# A minibinder against a Pseudomonas helix-turn-helix protein

The starting design is a 90-residue minibinder that lays two helices against a helix-turn-helix protein from Pseudomonas.

Starting design: GLSPAEEAEQAEFARLLGKVIAGYVHALMRALERDGENVERYEPEAEFSLEFMDNIIEGAPDPEIPRRFRRLRERFARVLERARAVARAS

Target: MNEFFPIECADSLHAIGALVKSRRLQNRQRQKDLAASLTISERTVRKIEAGDPSVELRSFMLVLWQLGLTQEVFQSRQQIEASSLASVQAPRKARVRLAGAKGDF

In silico complex, binder last:
Amino acid sequence: MNEFFPIECADSLHAIGALVKSRRLQNRQRQKDLAASLTISERTVRKIEAGDPSVELRSFMLVLWQLGLTQEVFQSRQQIEASSLASVQAPRKARVRLAGAKGDF
Amino acid sequence: GLSPAEEAEQAEFARLLGKVIAGYVHALMRALERDGENVERYEPEAEFSLEFMDNIIEGAPDPEIPRRFRRLRERFARVLERARAVARAS
Repeated sequence: MNEFFPIECADSLHAIGALVKSRRLQNRQRQKDLAASLTISERTVRKIEAGDPSVELRSFMLVLWQLGLTQEVFQSRQQIEASSLASVQAPRKARVRLAGAKGDF
Repeated sequence: GLSPAEEAEQAEFARLLGKVIAGYVHALMRALERDGENVERYEPEAEFSLEFMDNIIEGAPDPEIPRRFRRLRERFARVLERARAVARAS
């Protein structure tokens, strides 16, 4: 349970979850296909797409990584790989667009 | 080349993601403050969070992001150390 996740971050997490879903659909993947590729549960993928803060940061970042959503923002791609999962694939080259989310604070 | 609209979208996503990552770290700090005597259950996530913040601090091109994450990392390290002390006293 992540009852401590800040309420002021909830909209941002939801926006990223929507983007994760959009990118997965662009890749023509089912949720179970994405989950299998990362050795995580389908439920974890559903939670990430829903913006559920109960998902661990590691799993959240792995999904973003797999979908190519991190490399333009952080130089940390190689460091994430070094710190956690040898099986994590190199991000595909893709640009990220936020569908209607503008960081409403 | 990226249009001005695409550049704005990338910058906005960077802010969104940074905010969410900071949110996860804050949530972990609150959990450690409440449940510090069980700190060993959190050590894998804590270690990942420290390494991940270090990577952001070292690698982010915008100096604003490293500055914010340095302050967050310092606070997180103190909370983690306090939880470890509580666990040793238990």

On binder helix 1, Phe13, Leu17, Val20 and Tyr24 cover a hydrophobic surface that includes target Ile16, Leu57, Phe60 and Leu64. Further along, Ala27, Arg30, Ala31 and Arg34 surround Phe4 of the target's N-terminal loop. Helix 2 sets Phe48 against target Leu57 and Arg58, Phe52 against target Met61, and Ile56 against target Phe74.

All structures and changes in binding here are predictions, not measurements. Each round mutates the parent, the best design so far. Residues belong to the binder unless marked as the target's.

## Edges of helices 1 and 2

Round 1 changes proline 44 to glutamine and glutamate 45 to histidine, and is predicted to be damaging. His45, on helix 2, reaches target Phe4, but the binder shifts and Leu17 loses target Ile16, Phe60 and Leu64. The gain at the edge probably cannot repay that loss of central packing.

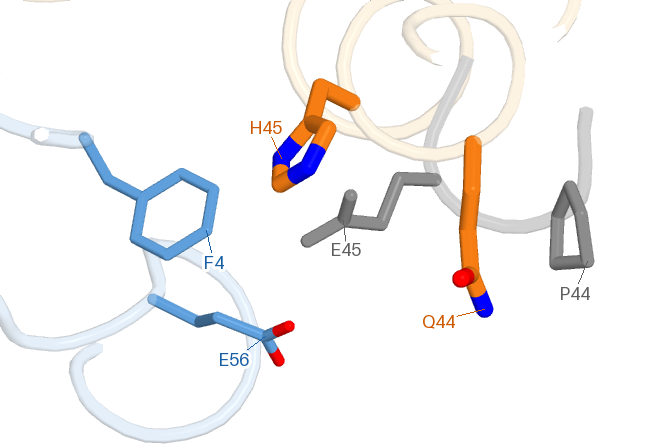
Proline 44 to glutamine and glutamate 45 to histidine near target Phe4 and Glu56, with old side chains gray, new ones orange and target residues blue. Throughout, dashed lines are the polar contacts of just the one model drawn; some don't hold up in repeat predictions, and the text doesn't count them.

In round 2, glutamate 9 to glutamine with glutamine 10 to tyrosine is predicted to be damaging. Early in helix 1, position 9 stays off the target, while Tyr10 rests against target Glu72, which the glutamine only grazes. These contacts do not explain the setback.

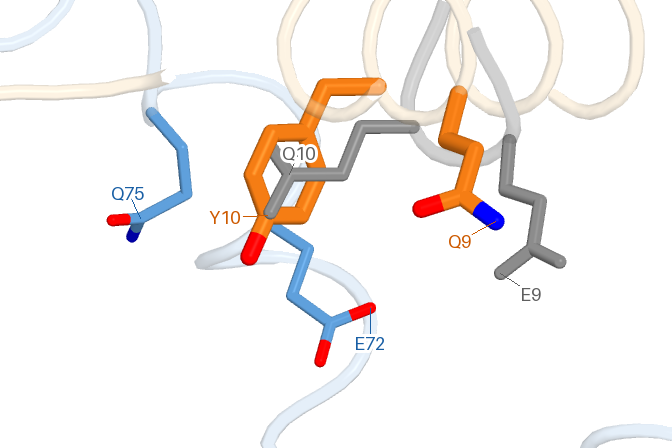
Glutamate 9 to glutamine and glutamine 10 to tyrosine, overlaid in the new pose by target Glu72 and Gln75.

Round 3 pairs glutamate 9 to tyrosine with alanine 31 to leucine, and the predicted effect is damaging. Toward opposite ends of helix 1, Tyr9 finds target Leu19 and Leu31 adds target Met1. Tyr24, however, trades target Phe60 for Met1, possibly a poor exchange of helical surface for a chain end.

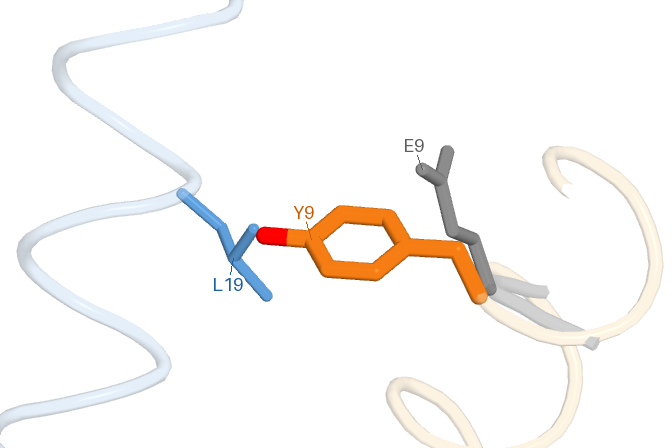
Glutamate 9 to tyrosine, overlaid in the new pose by target Leu19.

Round 4, phenylalanine 48 to serine with proline 61 to lysine, is predicted to be advantageous and becomes the parent. Ser48 gives up the ring's packing, and in the shifted pose Phe52 picks up target Leu57. Lys61, in the loop after helix 2, has no lasting partner, though removing proline may free the backbone. Neither mutation can be credited alone.

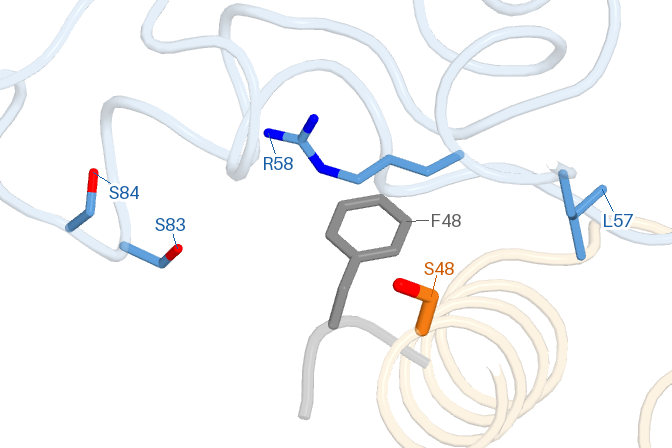
Phenylalanine 48 to serine, with target Leu57, Arg58, Ser83 and Ser84.

## The face of helix 1

Round 5 combines leucine 17 to valine, alanine 31 to leucine and arginine 68 to glutamate, a set predicted to be damaging. The shorter Val17 gains target Val73 but no longer reaches target Phe60 or Met61. Leu31 keeps target Phe4, although Arg30 loses its hydrogen bond to that residue's backbone. Position 68, on helix 3, lies outside the interface.

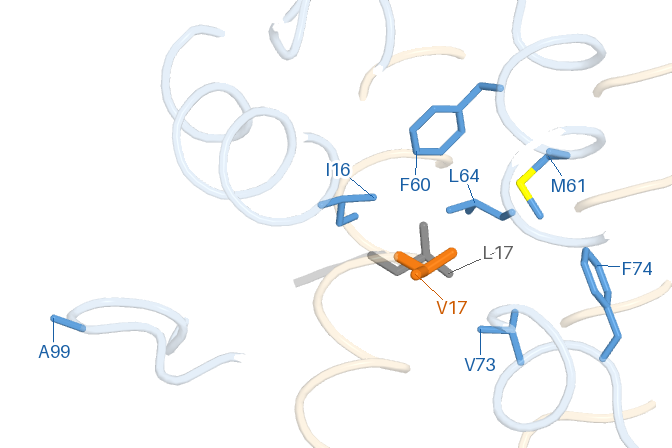
Leucine 17 to valine among target Ile16, Phe60, Met61, Leu64 and Val73.

Leucine 17 to valine with arginine 68 to tyrosine, in round 6, is predicted to be severely damaging. The binder moves, Val17 touches only target Val73, and Lys19 leaves target Cys9. Both valine variants suggest that this hydrophobic patch needs leucine's reach, though neither isolates the mutation.

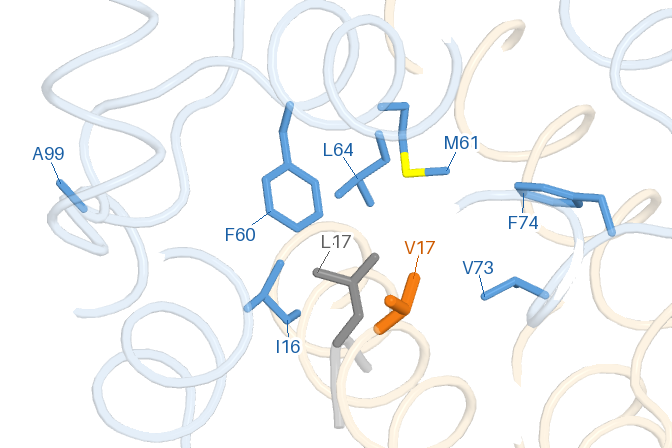
Leucine 17 to valine, with target Ile16, Phe60, Leu64, Val73 and Phe74.

Round 7 takes glutamine 10 to glutamate, glycine 23 to serine and isoleucine 65 to arginine, and is predicted to be strongly damaging. In this parent Gln10 hydrogen-bonds to the backbone of target Glu72. Glutamate cannot donate that bond and brings like charges together, a plausible penalty. Ser23 makes only glancing contact and Arg65, on helix 3, nothing stable, while a shift separates Leu17 from target Ile16.

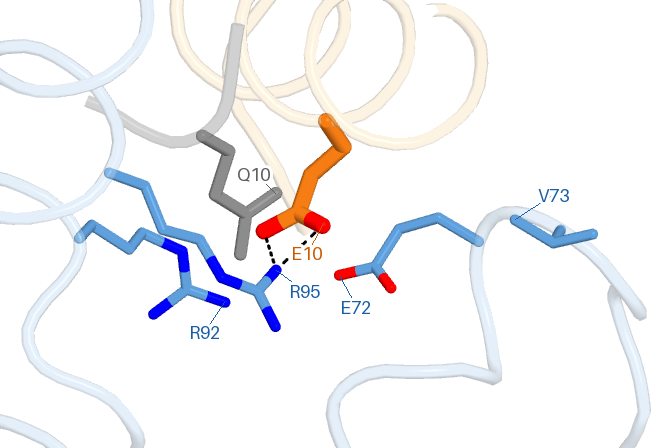
Glutamine 10 to glutamate, with target Glu72, Val73, Arg92 and Arg95.

## Helix 2 and the loop around target Phe74

In round 8, serine 48 to phenylalanine with asparagine 55 to phenylalanine is predicted to be tolerated, and the parent stays. Phe48 recovers target Leu57 as Phe52 loses it. Position 55, previously unengaged, now meets target Phe74, Gln79, Ile80 and Ser83, and Gly59 and Lys61 hydrogen-bond to the backbone of the target loop. The broader interface brings no clear predicted gain.

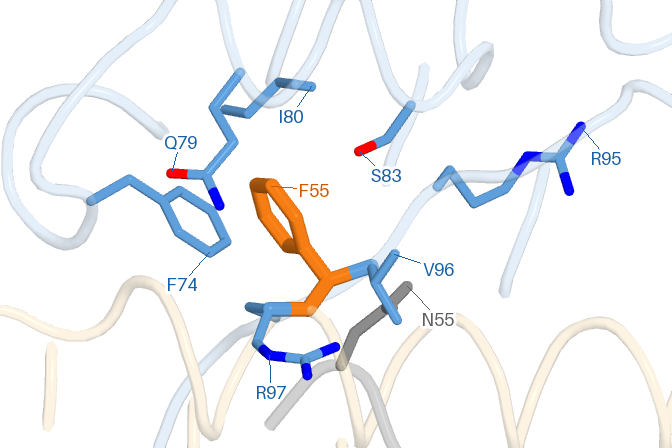
Asparagine 55 to phenylalanine, with target Phe74, Gln79, Ile80 and Ser83.

Round 9 changes alanine 31 to phenylalanine, arginine 34 to lysine, glycine 59 to histidine and lysine 61 to leucine. The set is predicted to be tolerated but is not kept. Phe31 spreads over target Asn2, Glu3 and Phe4, Lys34 forms a salt bridge with target Glu3, and His59 and Leu61 meet target Phe74 and Gln75 respectively. These gains may be offset as Leu17 loses target Met61 and Arg30 loses its hydrogen bond.

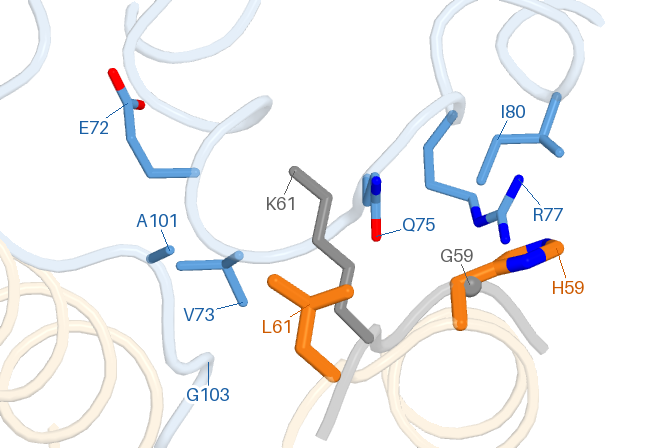
Glycine 59 to histidine and lysine 61 to leucine, with target Glu72, Val73 and Gln75.

Glycine 18 to glutamate, serine 48 to asparagine and aspartate 62 to asparagine make up round 10, which is predicted to be damaging. Asn48 only brushes target Arg58, as serine does, and positions 18 (helix 1) and 62 (loop) stay unengaged. The pose moves, but the contacts offer no explanation.

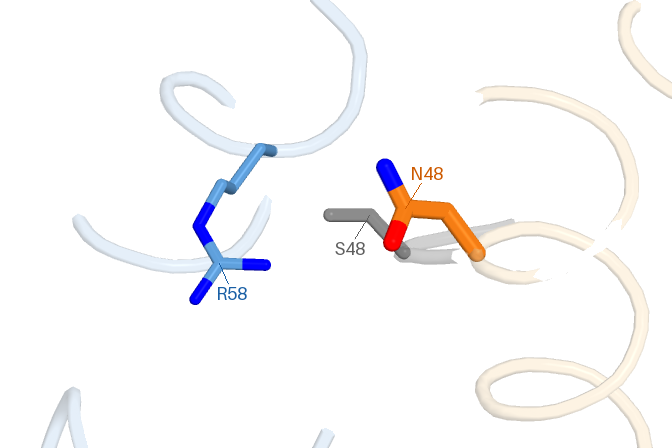
Serine 48 to asparagine beside target Arg58.

Round 11 brings tyrosine 24 to methionine, serine 48 to phenylalanine, asparagine 55 to phenylalanine and glycine 59 to glutamate. The combination is predicted to be advantageous and is carried forward. Met24 gives up tyrosine's hydrogen bond to the backbone of target Val55, but its flexible chain reaches target Phe60 as well as Phe5 and Leu57. Phe48 covers target Leu57 and Arg58, and Phe55 covers target Phe74 and Ile80. Glu59 leans on target Phe74 and pairs backbones with target Gln75, while Lys61 hydrogen-bonds to the backbone of target Gln71 and Val73.

Round 8 has both phenylalanines and similar hydrogen bonds without a gain, so the difference presumably lies in Met24, Glu59 or both.

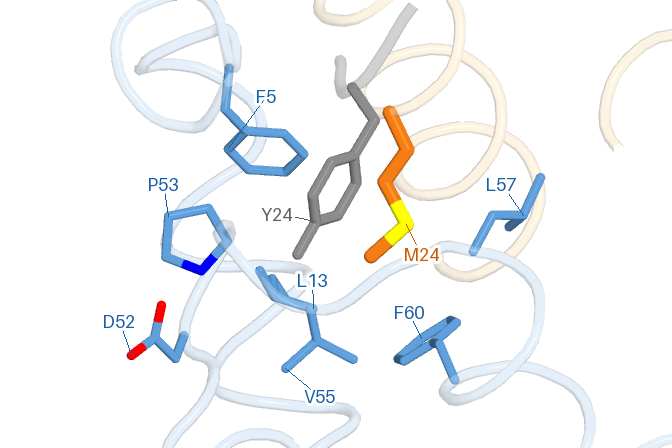
Tyrosine 24 to methionine, with target Phe5, Val55, Leu57 and Phe60.

## The target's N-terminal loop and central patch

For round 12, glycine 23 to isoleucine, arginine 30 to tryptophan and glutamate 51 to glutamine are together predicted to be severely damaging. Ile23 reaches target Cys9, but Lys19 loses its hydrogen bond to the backbone of target Glu8 and Met24 leaves target Phe5. Trp30 fails to keep arginine's contact with target Phe4, and Gln51, on helix 2, has no lasting partner. Added bulk may push the target loop away from helix 1.

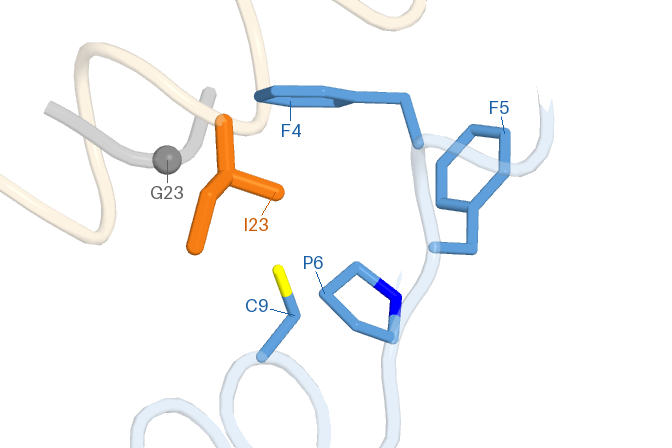
Glycine 23 to isoleucine, with target Phe4, Phe5, Pro6 and Cys9.

Round 13, glutamine 10 to asparagine with phenylalanine 52 to leucine, is predicted to be tolerated and leaves the parent in place. Asn10 retains target Glu72, and Leu52 keeps target Met61 while adding target Leu57 and Trp65. Leu17 and Phe55 each shed some packing, so the changes may cancel.

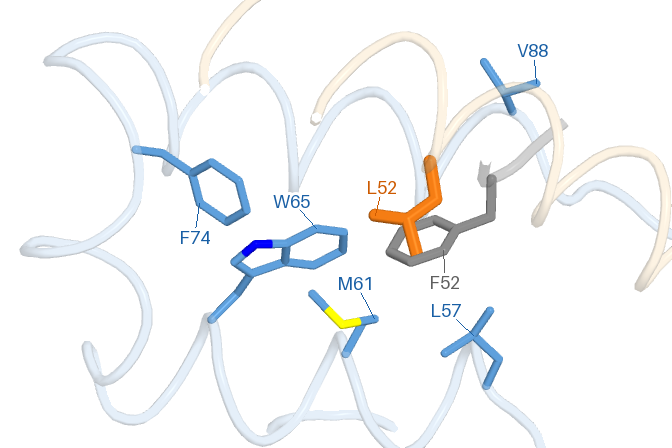
Phenylalanine 52 to leucine, with target Leu57, Met61 and Trp65.

Round 14 changes alanine 31 to methionine, methionine 53 to glutamine and glutamate 58 to arginine. Predicted to be advantageous, it becomes the parent. Met31 offers target Phe4 a longer nonpolar chain, and nearby Arg34 regains its salt bridge with target Glu3. On helix 2, position 53 stays off the target and position 58 still only skims target Gln75. A better fit around target Phe4 is plausible, but no mutation is isolated.

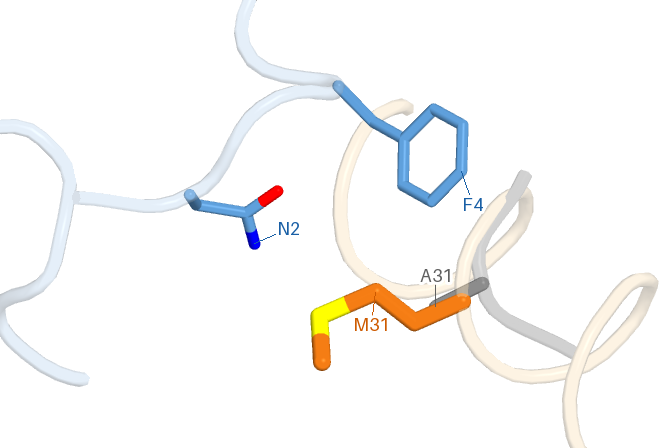
Alanine 31 to methionine beside target Asn2 and Phe4.

## Across both binding helices

In round 15, phenylalanine 13 to glutamate, alanine 14 to methionine, phenylalanine 48 to aspartate and phenylalanine 55 to tyrosine are jointly predicted to be severely damaging. The variant cannot be placed reliably, so its contacts are unknown. In the parent, Phe13 covers target Leu19, Leu69 and Val73, and Phe48 covers target Leu57, Arg58 and Val88. Burying carboxylates on such largely nonpolar surfaces is probably costly.

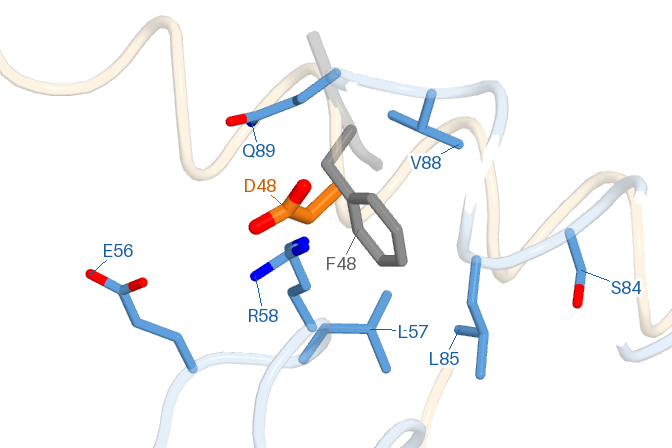
Phenylalanine 48 to aspartate, overlaid on the parent's pose by target Leu57, Arg58 and Val88.

Round 16 takes alanine 27 to tyrosine, glutamate 45 to arginine and glutamate 59 to isoleucine, with a strongly damaging predicted effect. Again no dependable complex emerges. Tyrosine may not fit where Ala27 meets target Phe4 and Phe5, and branched isoleucine may disturb the backbone pairing with target Gln75. Any benefit from a positive charge near target Glu56 is hidden.

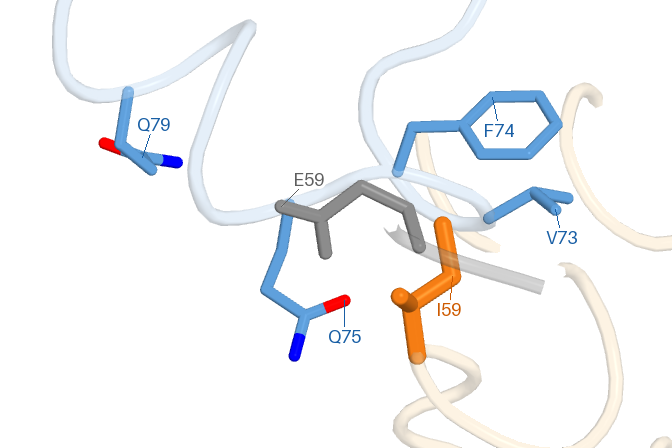
Glutamate 59 to isoleucine, with target Val73, Phe74, Gln75 and Gln79.

Glutamine 10 to asparagine with valine 25 to leucine, in round 17, is predicted to be tolerated and is not retained. Asn10 keeps target Glu72, and Leu25 firms up a marginal helix 1 contact with target Leu57. That residue is already well covered, so more packing may add little.

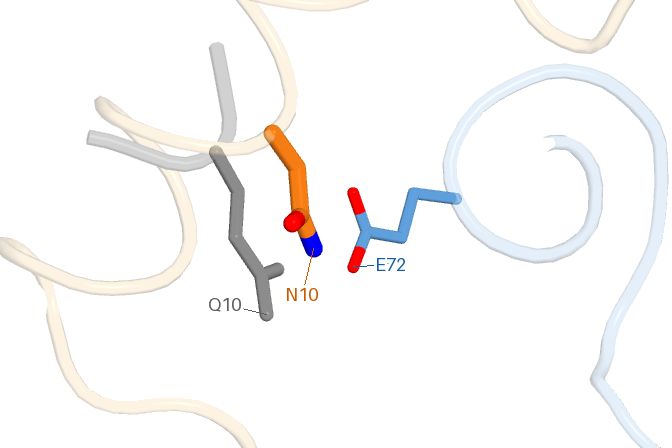
Glutamine 10 to asparagine beside target Glu72.

## The whole interface

The best design comes from round 14 and is predicted to bind far better than the start, with a confidently modelled interface. It carries Met24, Met31, Gln53, Phe55, Arg58, Glu59 and Lys61, with Phe48 restored.

Final design: GLSPAEEAEQAEFARLLGKVIAGMVHALMRMLERDGENVERYEPEAEFSLEFQDFIIREAKDPEIPRRFRRLRERFARVLERARAVARAS

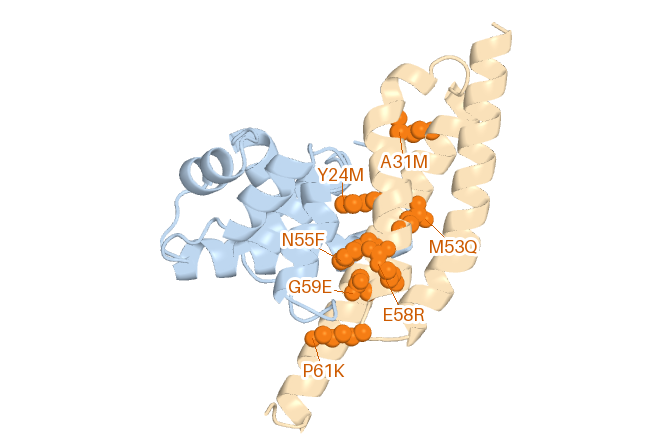
The final complex, with the target pale blue, the binder pale orange and side chains that differ from the start as orange spheres.

The predictions favor a continuous hydrophobic face on helix 1: Phe13, Val20, a leucine at 17 long enough to reach target Phe60 and Met61, and a flexible methionine at 24. Against the target's N-terminal loop, they favor small residues at 23 and 27, Arg30 and Met31 beside target Phe4, and a positive charge at 34 for target Glu3.

On helix 2, the favored arrangement has phenylalanine at 48 and 55 and either phenylalanine or leucine at 52, followed by backbone hydrogen bonds from 59 and 61 to the loop around target Phe74. The ring at 48 is dispensable in at least one setting.

Because the mutations come in groups, these preferences are inferences. The predictions argue against shortening Leu17, adding bulk at 23 or 27, and placing acids at 10, 13 or 48. They also disfavor gaining contacts at the rim at the expense of central packing.